Interviewer: The target is co-chaperone protein p23 from the PACMAD clade: MIYAGWLCSPHPSTRWTQHSGFVFIVIEAPAAKDIKCILSPDGHFKFCAMGDDDLSYELDLELFDAINLEESKLTVGPRHITYLIKMADPKWWKRLLKEEGKPPAFLKIDSVSLS

The starting antibody Fv, numbered sequentially along each chain, is: VH: QVQLVQSGAEVKKPGASVKVSCKASGYTSLFNLRSWVRQAPGQGLEWMGVINNDLLKEYAQKLQGRVTMTTDTSTSTAYMELRSLRSDDTAVYYCARDSYIGMDVWGQGTTVTVSS VL: DIQMTQSPSSLSASVGDRVTITCRASEDIDDGLSWYQQKPGKAPKLLIYAADNLQTGVPSRFSGSGSGTDFTLTISSLQPEDFATYYCQQRYTTLTFGQGTKLEIK

Backbone model:
Amino acid sequence: MIYAGWLCSPHPSTRWTQHSGFVFIVIEAPAAKDIKCILSPDGHFKFCAMGDDDLSYELDLELFDAINLEESKLTVGPRHITYLIKMADPKWWKRLLKEEGKPPAFLKIDSVSLS
Amino acid sequence: QVQLVQSGAEVKKPGASVKVSCKASGYTSLFNLRSWVRQAPGQGLEWMGVINNDLLKEYAQKLQGRVTMTTDTSTSTAYMELRSLRSDDTAVYYCARDSYIGMDVWGQGTTVTVSS
Amino acid sequence: DIQMTQSPSSLSASVGDRVTITCRASEDIDDGLSWYQQKPGKAPKLLIYAADNLQTGVPSRFSGSGSGTDFTLTISSLQPEDFATYYCQQRYTTLTFGQGTKLEIK
Repeated sequence: MIYAGWLCSPHPSTRWTQHSGFVFIVIEAPAAKDIKCILSPDGHFKFCAMGDDDLSYELDLELFDAINLEESKLTVGPRHITYLIKMADPKWWKRLLKEEGKPPAFLKIDSVSLS
Repeated sequence: QVQLVQSGAEVKKPGASVKVSCKASGYTSLFNLRSWVRQAPGQGLEWMGVINNDLLKEYAQKLQGRVTMTTDTSTSTAYMELRSLRSDDTAVYYCARDSYIGMDVWGQGTTVTVSS
Repeated sequence: DIQMTQSPSSLSASVGDRVTITCRASEDIDDGLSWYQQKPGKAPKLLIYAADNLQTGVPSRFSGSGSGTDFTLTISSLQPEDFATYYCQQRYTTLTFGQGTKLEIK
């Protein structure tokens, strides 16, 4: 039984990085179907999908700054969903989210680059 | 440990093409960005472009139309092909692992000499 | 493209000296700047990222500072192995390098 009010499962593990005026967001959503992914020019990102065994995946993020929707693209793989997001004003983002402070536990920057 | 190993030196004539390989070992990342940088003799570093598998390919404006970057994920190898070579393309060509912090792992470099 | 201008183009210094190298961006790049060290015949080595963060394994005598358009790399007490060419690189778009600063032994 899915918990009313929100979800019985945690937010999907999500990793991000940036490069060349793009933001990469990778969402771990194995066997995801009925995918709805909405990105607004002001940086509002919503993601919903159905997984196996009545699991649901949800994300609702306010990104650091505005984006260029026409130059952004979504790729759906078997275990991961990747959104390549073009920044409206290419610049270095000090964080993924508009809100300052400690990011949610499900959201990690790519740590593999250090060893 | 992470290592990038590049293919060997090349000597080419003007008008030819060169394809340099860059094989990674020691890790796998979903954000496997590979940048290419070249350095002409006695000159500074010039960024050429970046590739992330099938998601991102960005080339320096100066090289648009002459450069193609590809990857082979089964062998963890990135390739850079530069076409219509000119004598001023003579340089050492580096590949590097690229990430939000910068180019933290570099290949050993590949010398490409373009001479008539 | 964002132009990166390093100053000076070269300098001579003695072991033990404090050395400062500057880098200026043609546009505001916040803290999106990295510093690299290159010795002759070798690939560059990352020293500093995000303007002031020391890469793992880099000696603490290296430090970086700045934001916006003006950035500084400092070597607090120069060692024999620090004689090299230093490059800054903006991390915003097209990832341009500065022209380099050659640090030579006096």

Designer: Every structure and binding effect here comes from computational prediction, not measurement.

Interviewer: What does heavy L33→N do in CDR-H1?

Designer: It scores below the starting design, which remains the baseline. Neither can be placed reliably on the target, so no contacts explain the loss.

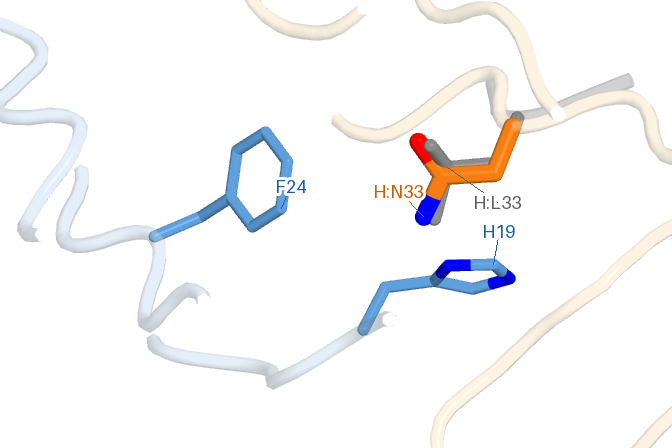
Heavy L33→N with target H19 and F24; close-ups show the old side chain in gray, the new in orange and target residues in blue. The close-ups each come from a single predicted structure, whose polar contacts are dashed; only those that persist from model to model count as bonds in the text.

Interviewer: And heavy Y100→T, in CDR-H3?

Designer: That is a large predicted gain, and it becomes the baseline. A credible complex now emerges: heavy T100 hydrogen-bonds through its backbone to target T17, also bonds to Q18, and rests against both and I109. A small polar residue may fit this strand surface where a tyrosine ring cannot.

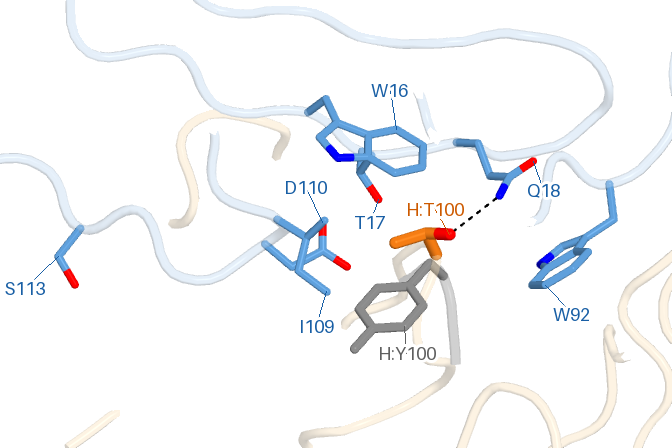
Heavy Y100→T with target T17, Q18 and I109.

Interviewer: What about light L95→P, in CDR-L3?

Designer: It is predicted to be neutral and is not kept. Leucine only grazes target H19, while proline sits against it, but the closer contact brings no evident benefit.

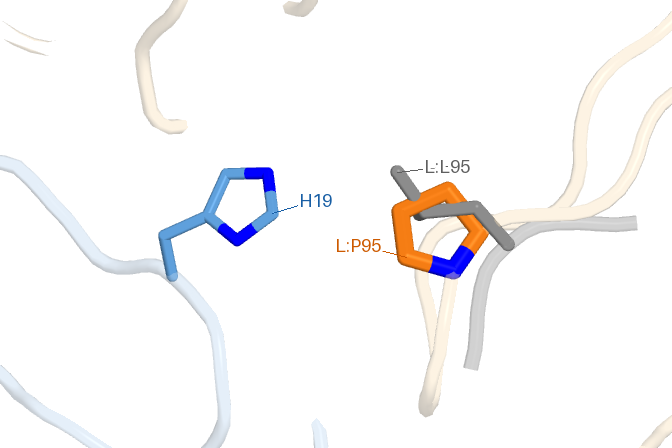
Light L95→P with target H19.

Interviewer: How does light D30→N fare in CDR-L1?

Designer: It is inferior by the score. Aspartate forms a salt bridge with target K94, whereas asparagine merely brushes K94 and W92. Light L95 settles against target H19 without making up the difference. The two side chains are similar in shape, which points to the lost charge as the cause.

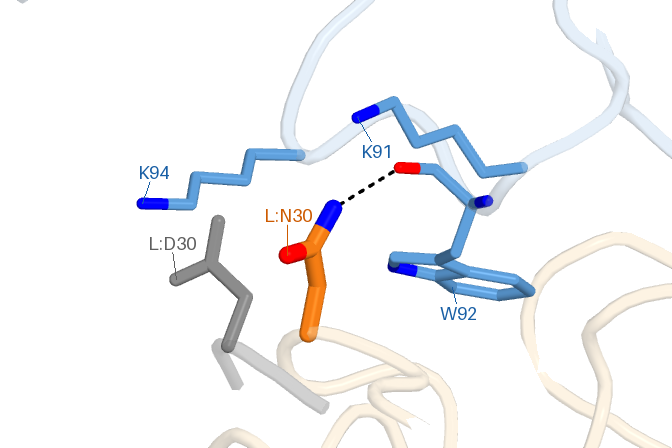
Light D30→N with target K91, W92 and K94.

Interviewer: And light G32→R, in the same loop?

Designer: It scores level with the baseline, so glycine stays. Arginine lies against target W92, which glycine hardly reaches, and heavy E58 and light L95 gain packing on target F22 and H19. However, heavy L30 leaves target V26 and H80, and heavy L56 leaves target S20, so the changes may cancel.

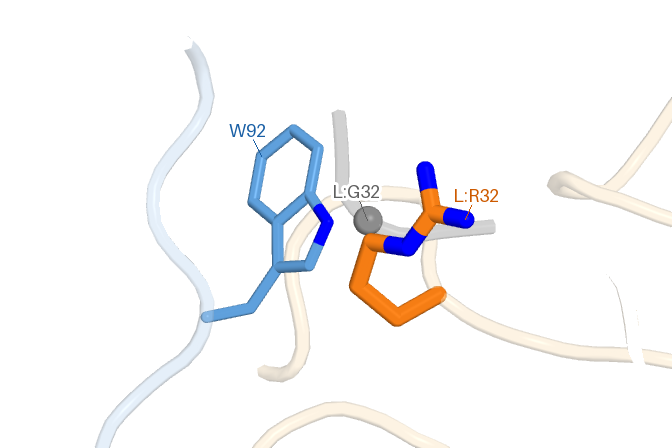
Light G32→R with target W92.

Interviewer: What happens with light D30→Y?

Designer: A large predicted loss. The variant has no dependable binding pose. Tyrosine removes the charge that pairs with target K94 and adds bulk, and either could contribute.

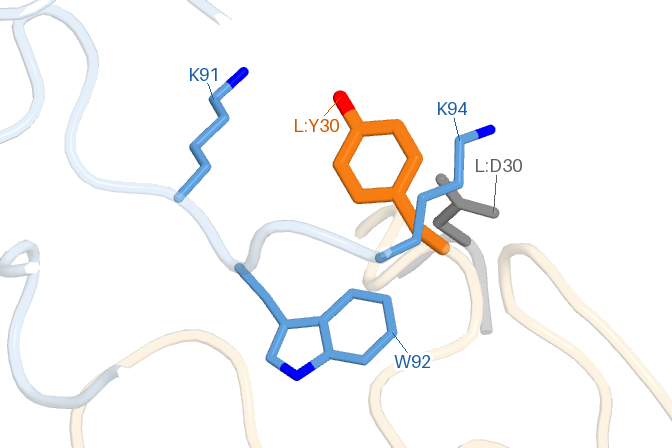
Light D30→Y, laid onto the baseline's pose, with target K91, W92 and K94.

Interviewer: And light D30→V?

Designer: It scores far below the baseline. Valine touches target K94 but cannot form the salt bridge, and light Y92 loses its backbone-to-backbone hydrogen bond with target W92. New contacts from heavy I101 to target S111 and light L95 to target H19 do not compensate. Nonpolar contact with this lysine seems a poor substitute for charge pairing.

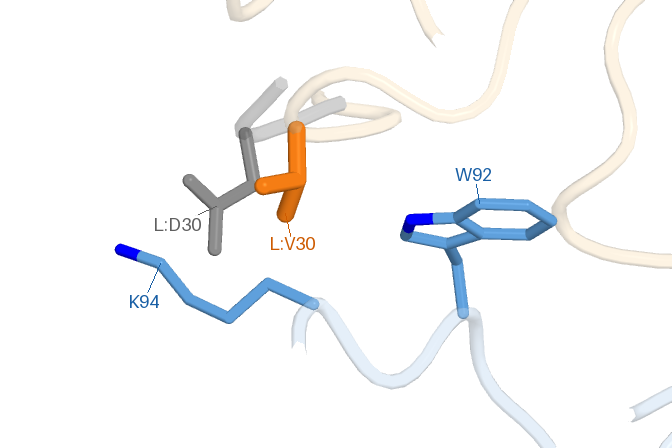
Light D30→V with target W92 and K94.

Interviewer: What does heavy F31→Y do in CDR-H1?

Designer: The mutation is predicted to be strongly deleterious. Phenylalanine nestles among target R15, W16, T17, F24 and V26, but with tyrosine the complex becomes uncertain. The only addition is a hydroxyl, which may lack room or a hydrogen-bond partner in this partly hydrophobic patch.

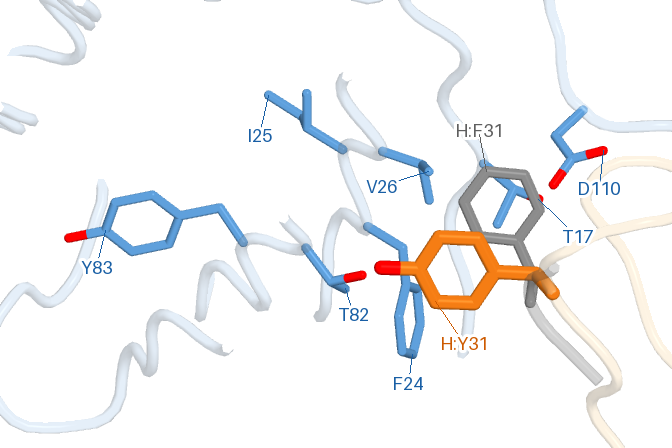
Heavy F31→Y with target T17, F24, V26 and D110.

Interviewer: How about light D30→W?

Designer: It is far inferior by the score, and no trustworthy pose remains. Asparagine, valine, tyrosine and tryptophan all give up the salt bridge to target K94. Asparagine costs least, perhaps because it stays small and polar.

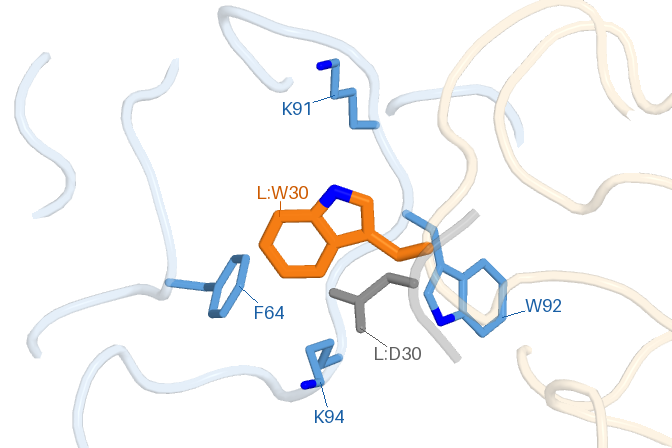
Light D30→W with target F64, K91, W92 and K94.

Interviewer: And heavy L30→Y, in CDR-H1?

Designer: The score is essentially unchanged, and leucine stays. Tyrosine keeps leucine's contacts with target V26 and H80, reaches R15, and hydrogen-bonds to E28 and, through its backbone, D110. Heavy R97 also bonds to the backbone of target S111. The contacts do not explain why these additions yield no gain.

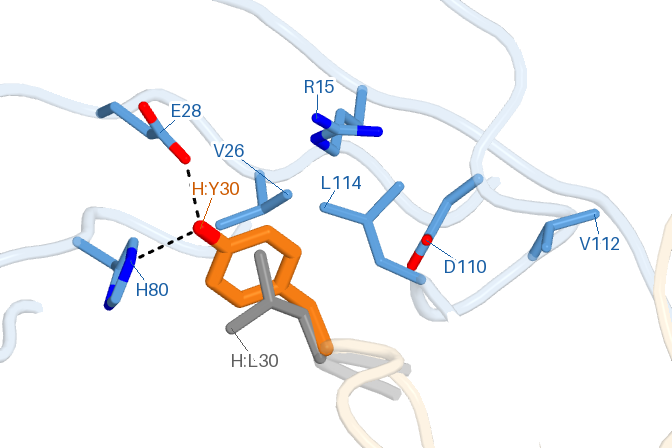
Heavy L30→Y with target R15, V26, E28, H80 and D110.

Interviewer: What comes of light R91→I, in CDR-L3?

Designer: It falls far below the baseline in score. Arginine lies against target W92, while the isoleucine variant cannot be positioned with confidence. A long, positively charged side chain can suit an aromatic ring in ways that a short, branched one may be unable to match.

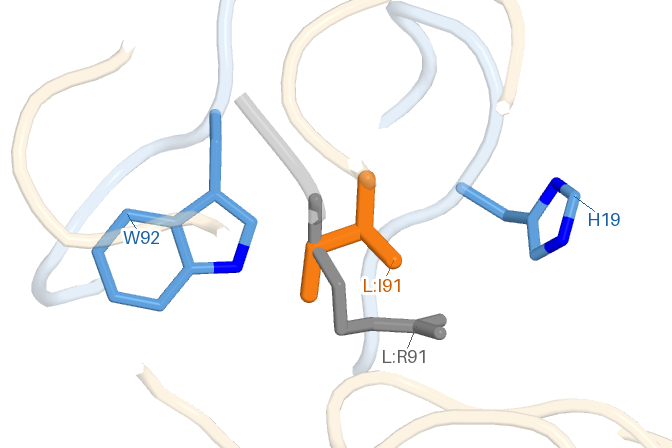
Light R91→I with target H19 and W92.

Interviewer: And its neighbour, light Y92→S?

Designer: This is predicted to be beneficial and joins heavy T100 in the baseline. Serine keeps tyrosine's contacts with target K91 and W92 and still hydrogen-bonds to that tryptophan's backbone, so the tyrosine ring appears dispensable.

Heavy T100 also rearranges, trading packing on target T17 for a hydrogen bond, moving its bond with Q18 to that residue's backbone, and touching W92. Heavy L56 loses target S20. The gain may therefore be partly indirect.

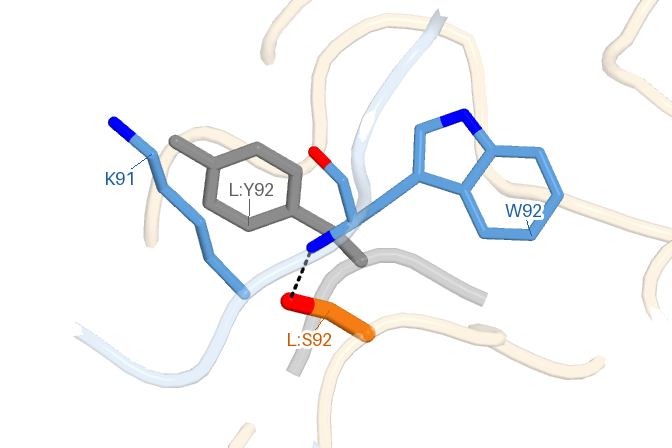
Light Y92→S with target K91 and W92.

Interviewer: What about heavy F31→I?

Designer: It scores above the baseline and is carried forward. Isoleucine gives up target R15 but retains W16, T17, F24, V26 and D110. The backbones of heavy L30 and I31 now hydrogen-bond to target D110, and heavy L55 meets target F24. Heavy T100 returns to its earlier bond with target Q18, losing its recently gained bonds and the W92 contact.

With tyrosine so unfavorable here, I infer a tight site where a compact hydrophobic residue lets the loop's backbone approach.

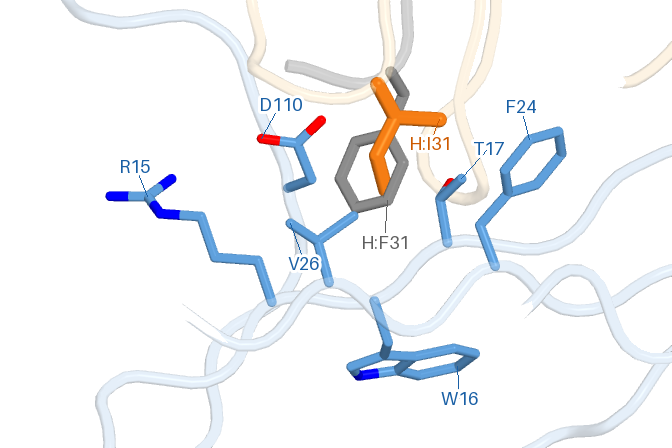
Heavy F31→I with target R15, W16, T17, F24, V26 and D110.

Interviewer: How does light L95→P fare on this baseline?

Designer: Here it is a predicted loss. Both leucine and proline now rest on target H19, so proline adds no contact, and light T93 loses its hold on target P90. Proline's rigid backbone may shift the loop. A mutation that is neutral in one background can be costly in another.

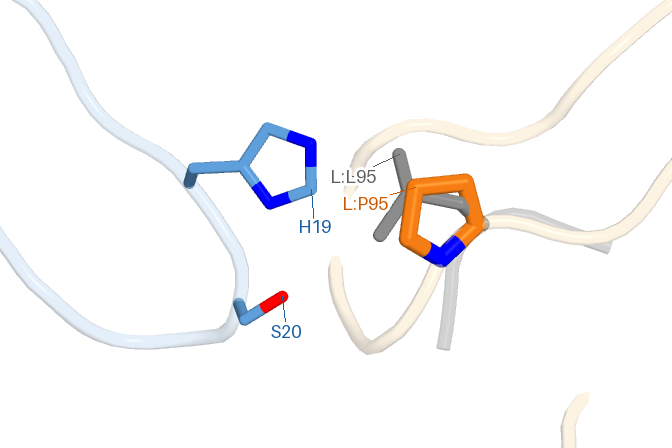
Light L95→P with target H19 and S20.

Interviewer: And light R91→W?

Designer: It is predicted to be strongly deleterious. Tryptophan keeps arginine's contact with target W92 and adds Q18 and H19, while heavy T100 gains packing on target Q18. Light D31 and A50 now press against target W92, but light D31 and S92 lose their hydrogen bonds to it. Extra packing apparently cannot replace that polar arrangement. Together with the isoleucine variant, this suggests that arginine's charge or flexible reach matters.

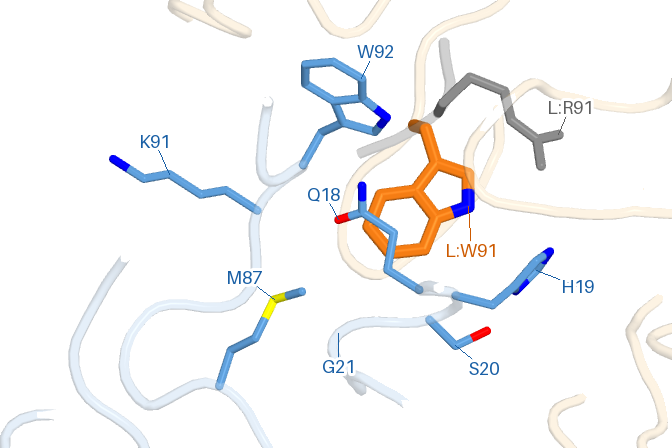
Light R91→W with target Q18, H19 and W92.

Interviewer: Which design is best overall?

Designer: The one carrying heavy F31→I/Y100→T and light Y92→S. It scores far above the start and has a confidently predicted interface. Its sequence is: VH: QVQLVQSGAEVKKPGASVKVSCKASGYTSLINLRSWVRQAPGQGLEWMGVINNDLLKEYAQKLQGRVTMTTDTSTSTAYMELRSLRSDDTAVYYCARDSTIGMDVWGQGTTVTVSS VL: DIQMTQSPSSLSASVGDRVTITCRASEDIDDGLSWYQQKPGKAPKLLIYAADNLQTGVPSRFSGSGSGTDFTLTISSLQPEDFATYYCQQRSTTLTFGQGTKLEIK

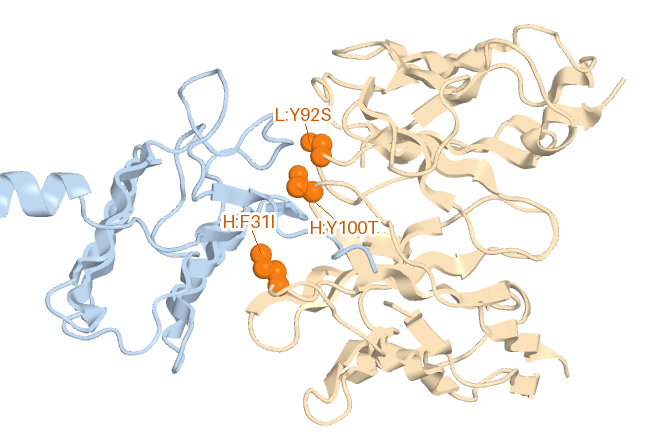
The whole final complex, with the target in pale blue, the binder in pale orange and side chains changed from the start as orange spheres.

Interviewer: What does this target want from a binder?

Designer: The predictions favor compact heavy-chain residues against the target's strands: hydrophobic isoleucine at heavy 31 for target F24 and V26, with backbone bonds to D110, and small, polar threonine at heavy 100 for target T17 and Q18.

On the light chain, they favor aspartate at 30 to pair with target K94. Around target W92, they favor arginine at light 91 and a small serine at light 92, with the hydrogen bonds from light D31 and S92 intact.

They disfavor tyrosine at heavy 31 or 100, uncharged replacements at light 30 and hydrophobic ones at light 91. Leucine is the safer choice at heavy 33 and light 95, both against target H19. The larger residues tried at heavy 30 and light 32 add contacts without a predicted gain.